# Mutating a minibinder against a BolA-like protein

The target is a eukaryotic BolA-like protein.

Target sequence: MFHGPRQAWVEARLRERFTPTHLEVVNESHGPKENESHFFACIVSEEFEGKKALDRHRLVNAALQNPDGTLPFHALRIAAKTPAQWDADSRVPPAPRCAGGDK

Starting binder sequence: NLSYFANLNFDDDGDDDEEFVESAANMAMEVVADVMEYVKELGITSKEEIYMQWYDLADSVAADDPKLASERGKKKVFKFSFEMLESILQ

This is the structural model for those sequences.
Amino acid sequence: MFHGPRQAWVEARLRERFTPTHLEVVNESHGPKENESHFFACIVSEEFEGKKALDRHRLVNAALQNPDGTLPFHALRIAAKTPAQWDADSRVPPAPRCAGGDK
Amino acid sequence: NLSYFANLNFDDDGDDDEEFVESAANMAMEVVADVMEYVKELGITSKEEIYMQWYDLADSVAADDPKLASERGKKKVFKFSFEMLESILQ
Repeated sequence: MFHGPRQAWVEARLRERFTPTHLEVVNESHGPKENESHFFACIVSEEFEGKKALDRHRLVNAALQNPDGTLPFHALRIAAKTPAQWDADSRVPPAPRCAGGDK
Repeated sequence: NLSYFANLNFDDDGDDDEEFVESAANMAMEVVADVMEYVKELGITSKEEIYMQWYDLADSVAADDPKLASERGKKKVFKFSFEMLESILQ
């Protein structure tokens, strides 16, 4: 299974920023996985306690953004939950399918 | 409409009480408001990308309310917020 340098970088940044109790990073690239263009990140962290969902998503996006506010890849999908939320429901919605995009 | 969200199941499993439906509708309004704020902030204008942000945020917002965090509650929030977003993005 392909596991490239962008995925490794994303995992490292998220571990450093959030010290997660659960972390899953999925390569959702349109076309070949080697493009590393699209990622889904599921982060479970106490850092999210007391924060609204939008603010949790802002924190994750900011941890991976370049200084100019862009991502170093095309797109990011996020699940950002507290440990209590994860314990109550550890399911992640299936990735949406794009016409002609995913394998 | 958005066939690539075909893995979503909006089917209702029966009658819901009025309070539950109202709670889901209120949360769906919150989801839509958050989606529109976030996509503006990120400079996202593509319908396709807006629906991707909706998909993630709807799940996360529903998880914040124990009354609506169940599969039944999430389905209702997804259904209502999708319909509202469709209306806005015509």

All structures and effects on binding here are computational calls, based on how a structure prediction model judges the interface, and none is measured.

## Helix 1 and the target's tail

The first candidate carries Y4->F in binder helix 1, where the tyrosine rests against target R97 and C98 and forms a backbone hydrogen bond with R97. Once this variant is considered, binding is expected to increase, and it replaces the starting design as the baseline. F4 has no lasting target contact, while binder A63 now touches target K81. These contacts do not explain the gain, but the hydroxyl appears dispensable.

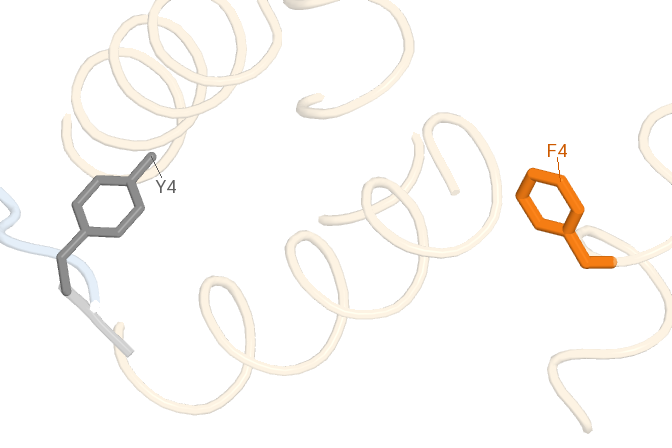
Y4->F is overlaid with no target residue near enough to draw; close-ups show old side chains in gray, new ones in orange and target residues in blue. The close-ups each come from a single predicted structure, whose polar contacts are dashed; the text counts only contacts that most of the models share.

## The faces of helices 2 and 3

Next is A63->F in binder helix 3, at the alanine lying against target K81. With this mutation, predicted binding weakens, and the baseline stays. The ring finds no stable partner. Binder S60 and Y38 gain hydrogen bonds to the target's A80 backbone and N61, but binder D64 loses its bond to the target's A53 backbone. The bulk may shift how the helix sits.

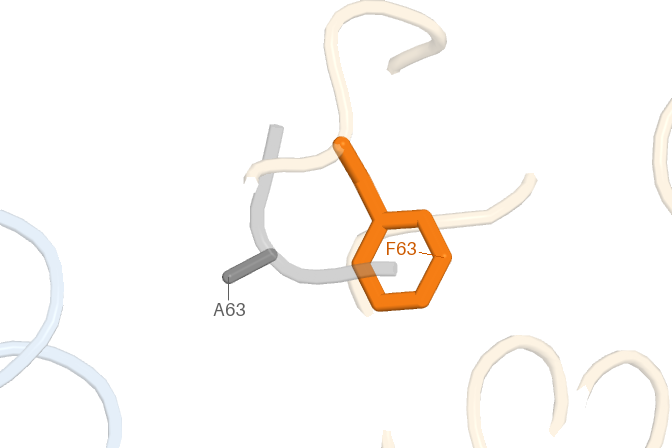
A63->F is overlaid, with no target residue close enough to draw.

S60->R replaces a helix 3 serine that touches and hydrogen-bonds to target H57. Relative to the baseline, it is predicted to bind far worse and is dropped. The binder docks differently, with R60 holding nothing steadily. A long, positive side chain is probably unwelcome near target R56 and K81.

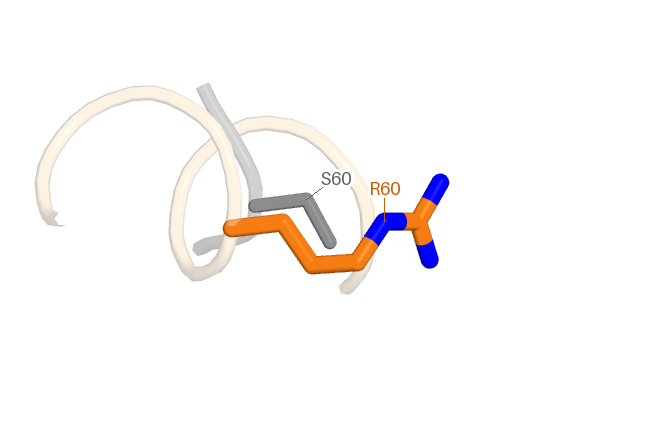
S60->R is overlaid, with no target residue within drawing range.

Y38->N changes a helix 2 tyrosine that lies against target L54, H57 and R58 and hydrogen-bonds to the H57 backbone. According to the structural model, it greatly decreases binding, so the tyrosine stays. The binder takes another position, and N38 makes no persistent contact. A small polar amide probably cannot cover this patch, particularly the nonpolar L54.

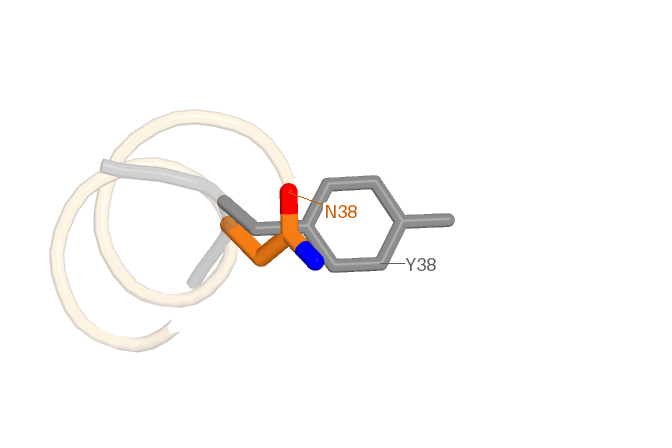
Y38->N is overlaid, with no target residue near enough to show.

The next candidate pairs E48->L with Q53->R in helix 3. Binder E48 has no regular target contact, and Q53 only grazes target L76. According to the prediction, the pair makes the binder much worse at holding the target, and neither is kept. The binder docks elsewhere, with neither new residue engaged. Both mutations make it less negative, which may suit this basic surface poorly, but their effects cannot be separated.

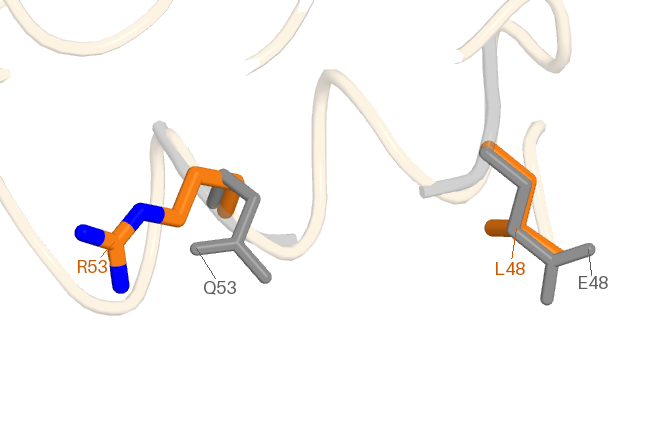
E48->L and Q53->R are overlaid, with no target residue close enough to draw.

Q53->H comes with S60->D, changing the glutamine that brushes target L76 and the serine bonded to target H57. Once this variant is considered, binding is expected to increase, and it becomes the baseline. H53 still only brushes L76. D60 keeps the H57 hydrogen bond, nestles against target A79, A80 and K81, hydrogen-bonds to the A80 backbone and forms a salt bridge with K81. Binder Y38 leaves target R58 and bonds to N61, while binder A63 reaches target Q85. A short acid bridging the target's helix and strand is a plausible explanation, although neither mutation is tested alone.

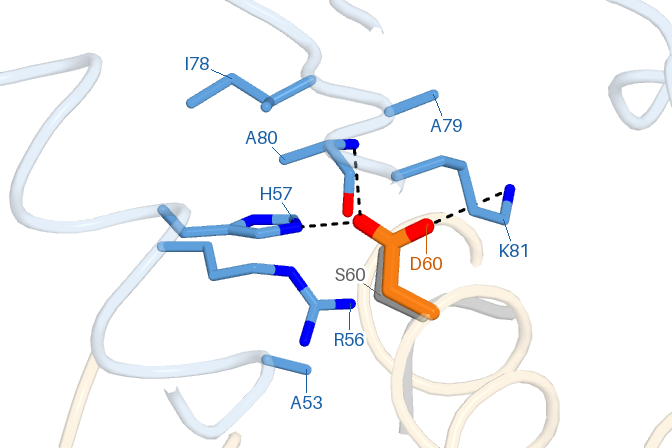
S60->D is shown with target A53, R56, H57, I78, A79, A80 and K81.

## The flanking helices and the loop after helix 3

F5->Y adds a hydroxyl to the helix 1 ring that rests on target P96. With this mutation, predicted binding weakens sharply, and F5 is retained. The model cannot place the binder reliably, so there are no contacts to interpret. The hydroxyl may be hard to accommodate in a nonpolar setting.

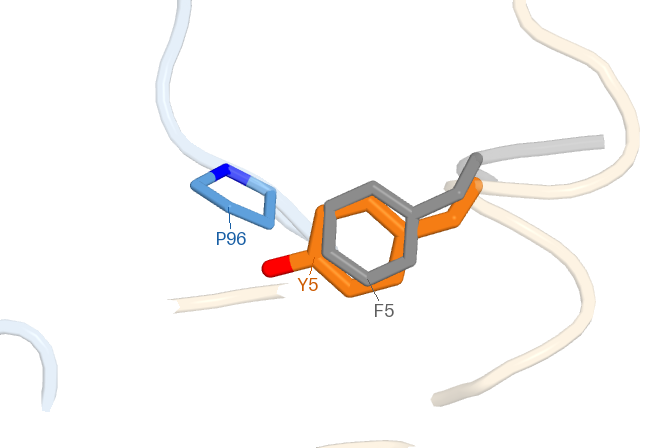
F5->Y is laid onto the baseline pose beside target P96.

Y38->L replaces the tyrosine that now covers target L54 and H57 and hydrogen-bonds to N61. Relative to the baseline, it is predicted to bind far worse and is not kept. Leucine reaches only L54. Binder D60 and A63 stop packing against target K81, while binder L57 picks up target A53. Leucine lacks the ring's reach and hydroxyl, which may leave the interface less secure.

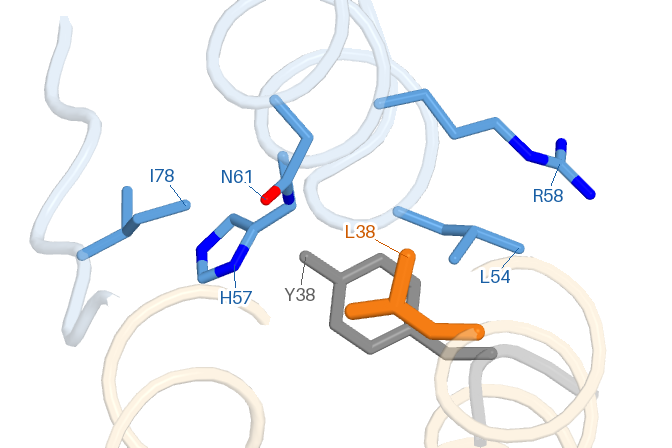
Y38->L is shown with target L54, H57, R58, N61 and I78.

E30->F changes a helix 2 glutamate that forms a salt bridge with target K52. According to the structural model, it greatly decreases binding, and the baseline stands. F30 settles against target A75 and R77 in a different docking arrangement. Swapping an exposed charge for a hydrophobic ring may draw the binder toward another surface.

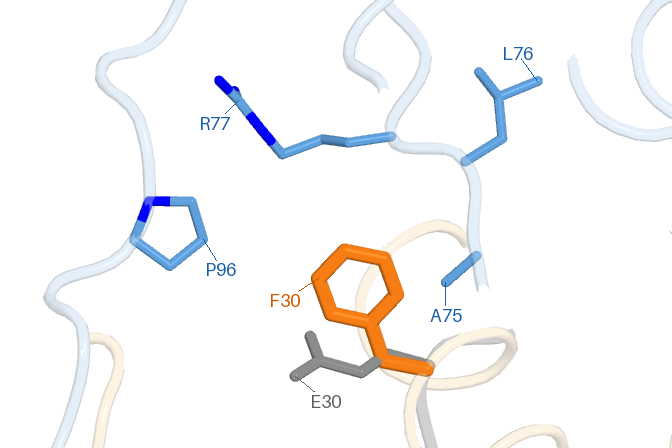
E30->F is overlaid beside target A75, L76, R77 and P96.

Y38->L is next combined with D65->H. The tyrosine contacts target L54, H57 and N61, whereas binder D65, in a loop, has no consistent partner. According to the prediction, the pair makes the binder much worse at holding the target, and it is discarded. No dependable arrangement emerges. Since Y38->L alone also fares badly, the part played by D65->H is unclear.

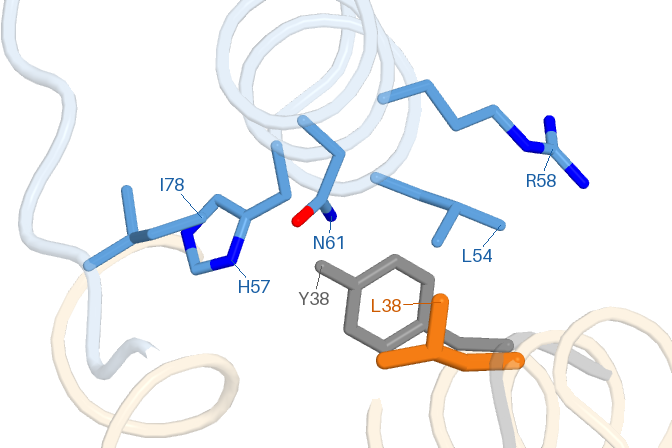
Y38->L is laid onto the baseline pose with target L54, H57, R58, N61 and I78.

## Around the target's central helix and strand

F5->I with D60->N changes both the ring on target P96 and the acid linking target H57, A80 and K81. Once this variant is considered, binding is expected to decrease greatly, so both are set aside. I5 loses P96. N60 hydrogen-bonds to target H57 and the I78 and A80 backbone, and its own backbone bonds to target R56, but a neutral amide cannot keep the K81 salt bridge. Either loss could be responsible.

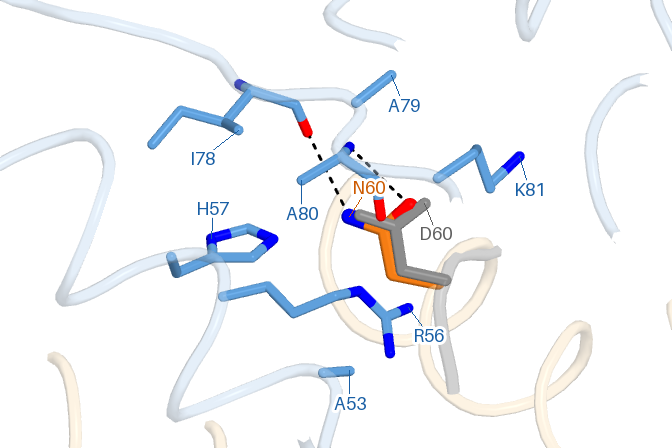
D60->N is shown with target A53, R56, H57, I78, A79, A80 and K81.

V61->L enlarges the helix 3 residue that touches target A53. With this mutation, predicted binding holds about steady, and the baseline keeps valine. L61 still meets A53, although binder D60 and A63 lose their packing against target K81, and A63 also leaves Q85. The site seems to accept either aliphatic side chain.

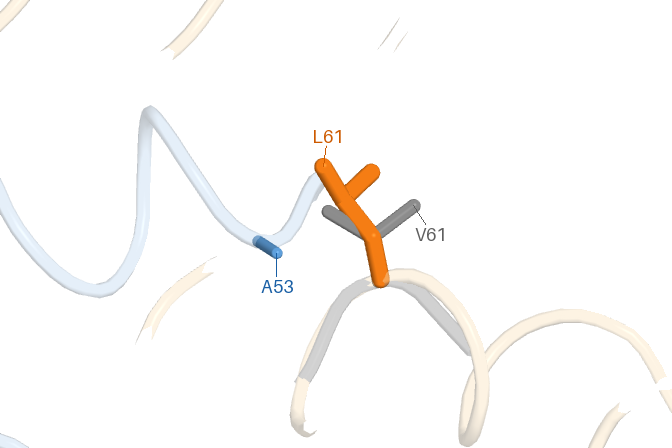
V61->L is shown beside target A53.

L42->H alters a helix 2 leucine that only skims target N61 and Q65. Relative to the baseline, it is predicted to bind far worse and is dropped. The binder is repositioned, and H42 has no stable partner. Such light contacts hardly explain the loss; the leucine may instead support the binder's own fold.

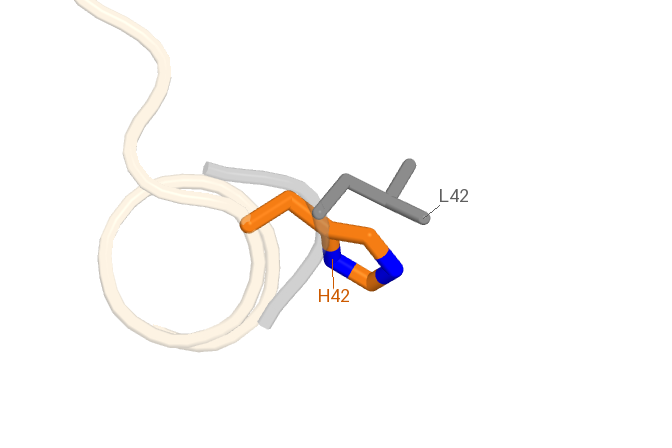
L42->H is overlaid, with no target residue near enough to draw.

Another candidate joins S3->E to Y38->L. Binder S3, in helix 1, makes no sustained contact, while Y38 engages target L54, H57 and N61. According to the structural model, the pair leaves binding roughly unaffected, and the baseline is unchanged. E3 stays unengaged and L38 reaches only L54. Binder L57 gains target A53, and binder E30 loses its bridge to K52. The contacts do not explain why this fares better than Y38->L alone, though added negative charge might help.

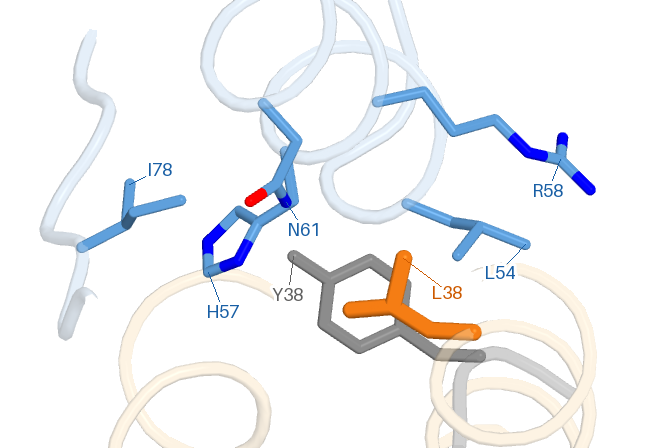
Y38->L, from the pair with S3->E, is shown with target L54, H57, R58, N61 and I78.

Y38->L with A58->S changes the same tyrosine and a helix 3 alanine with no steady hold on the target. According to the prediction, the pair makes the binder about as good at holding the target, and it is not adopted. S58 finds no partner, and L38 again touches only L54. Binder L42 now meets target N61, and binder L57 meets A53, which may compensate. The cost of leucine at 38 thus seems to depend on the rest of the binder.

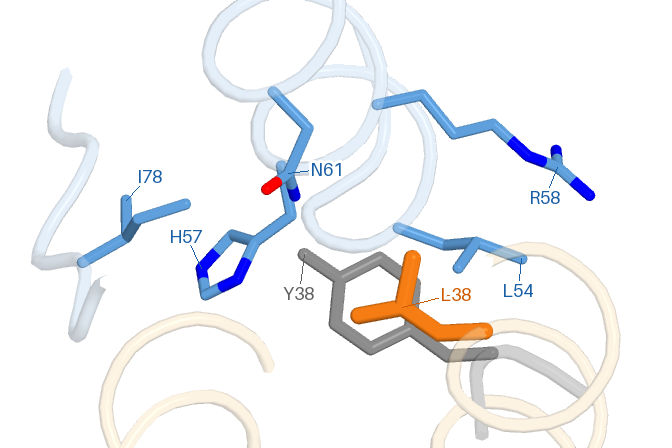
Y38->L, from the pair with A58->S, is shown with target L54, H57, R58, N61 and I78.

N1->R with D60->E changes the binder's first residue, which grazes target R97, and the aspartate tied to target H57, A80 and K81. Once this variant is considered, binding is expected to decrease greatly, and the baseline remains. R1 has no lasting contact. E60 keeps the H57 and A80 hydrogen bonds but pairs with target R56 instead of K81. Binder D59 also loses its K81 bridge, and binder D56 its packing on target R77 and I78. The longer acid may displace helix 3, though the added arginine could also contribute.

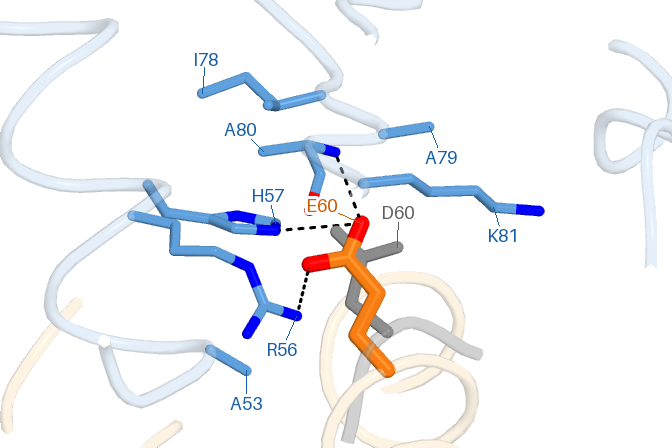
D60->E is shown with target A53, R56, H57, I78, A79, A80 and K81.

D56->T replaces a helix 3 aspartate that lies against target R77 and I78, forms a salt bridge with R77 and hydrogen-bonds to the I78 backbone. With this mutation, predicted binding weakens sharply, and D56 is retained. Threonine preserves the packing but neither polar interaction, suggesting that the carboxylate is what anchors this spot.

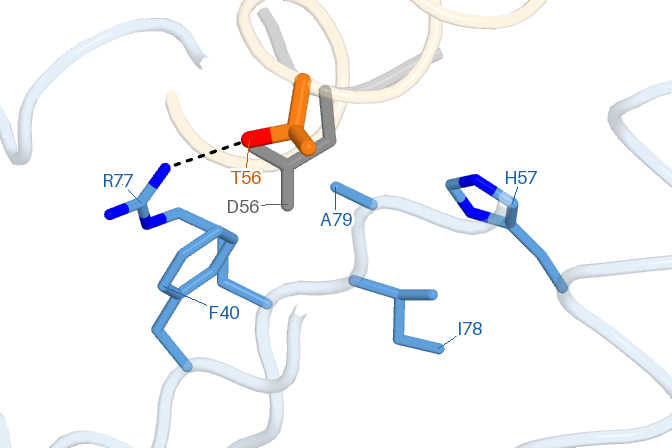
D56->T is shown with target F40, H57, R77, I78 and A79.

## What the target wants from a binder

The best design carries Y4->F, Q53->H and S60->D. It is predicted to bind better than the starting design, with a confidently modelled interface.

Final binder sequence: NLSFFANLNFDDDGDDDEEFVESAANMAMEVVADVMEYVKELGITSKEEIYMHWYDLADDVAADDPKLASERGKKKVFKFSFEMLESILQ

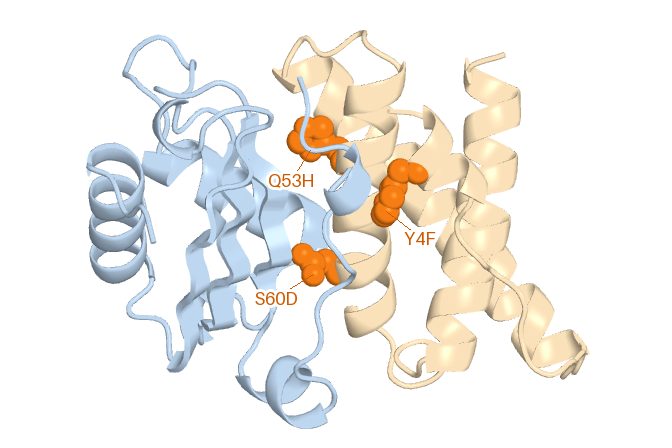
The final complex shows the target in pale blue, the binder in pale orange and the mutated side chains as orange spheres.

The predictions favor short acids on binder helix 3 that meet both a positive side chain and the target's strand backbone: D56 at target R77 and I78, and D60 at target A80 and K81. The evidence for D56 is direct, whereas aspartate at 60 is only introduced or replaced alongside other mutations. In the final model, binder E30, E37, E41, D59 and D64 also pair with the target's basic residues.

Aromatic rings suit the flanks. Binder F4 and F5 both meet target P96 in the final model, and Y55, never mutated here, covers target P93, P94 and P96. Tyrosine is the safest choice at 38, against target L54, H57 and N61; leucine matches it only with certain partner mutations. Position 61 accepts valine or leucine, and alanine suits 63.

The predictions argue against arginine at 60, threonine at 56, asparagine at 38, tyrosine at 5, histidine at 42 and phenylalanine at 30 or 63. More broadly, they favor keeping the binder's negative charge against this basic surface.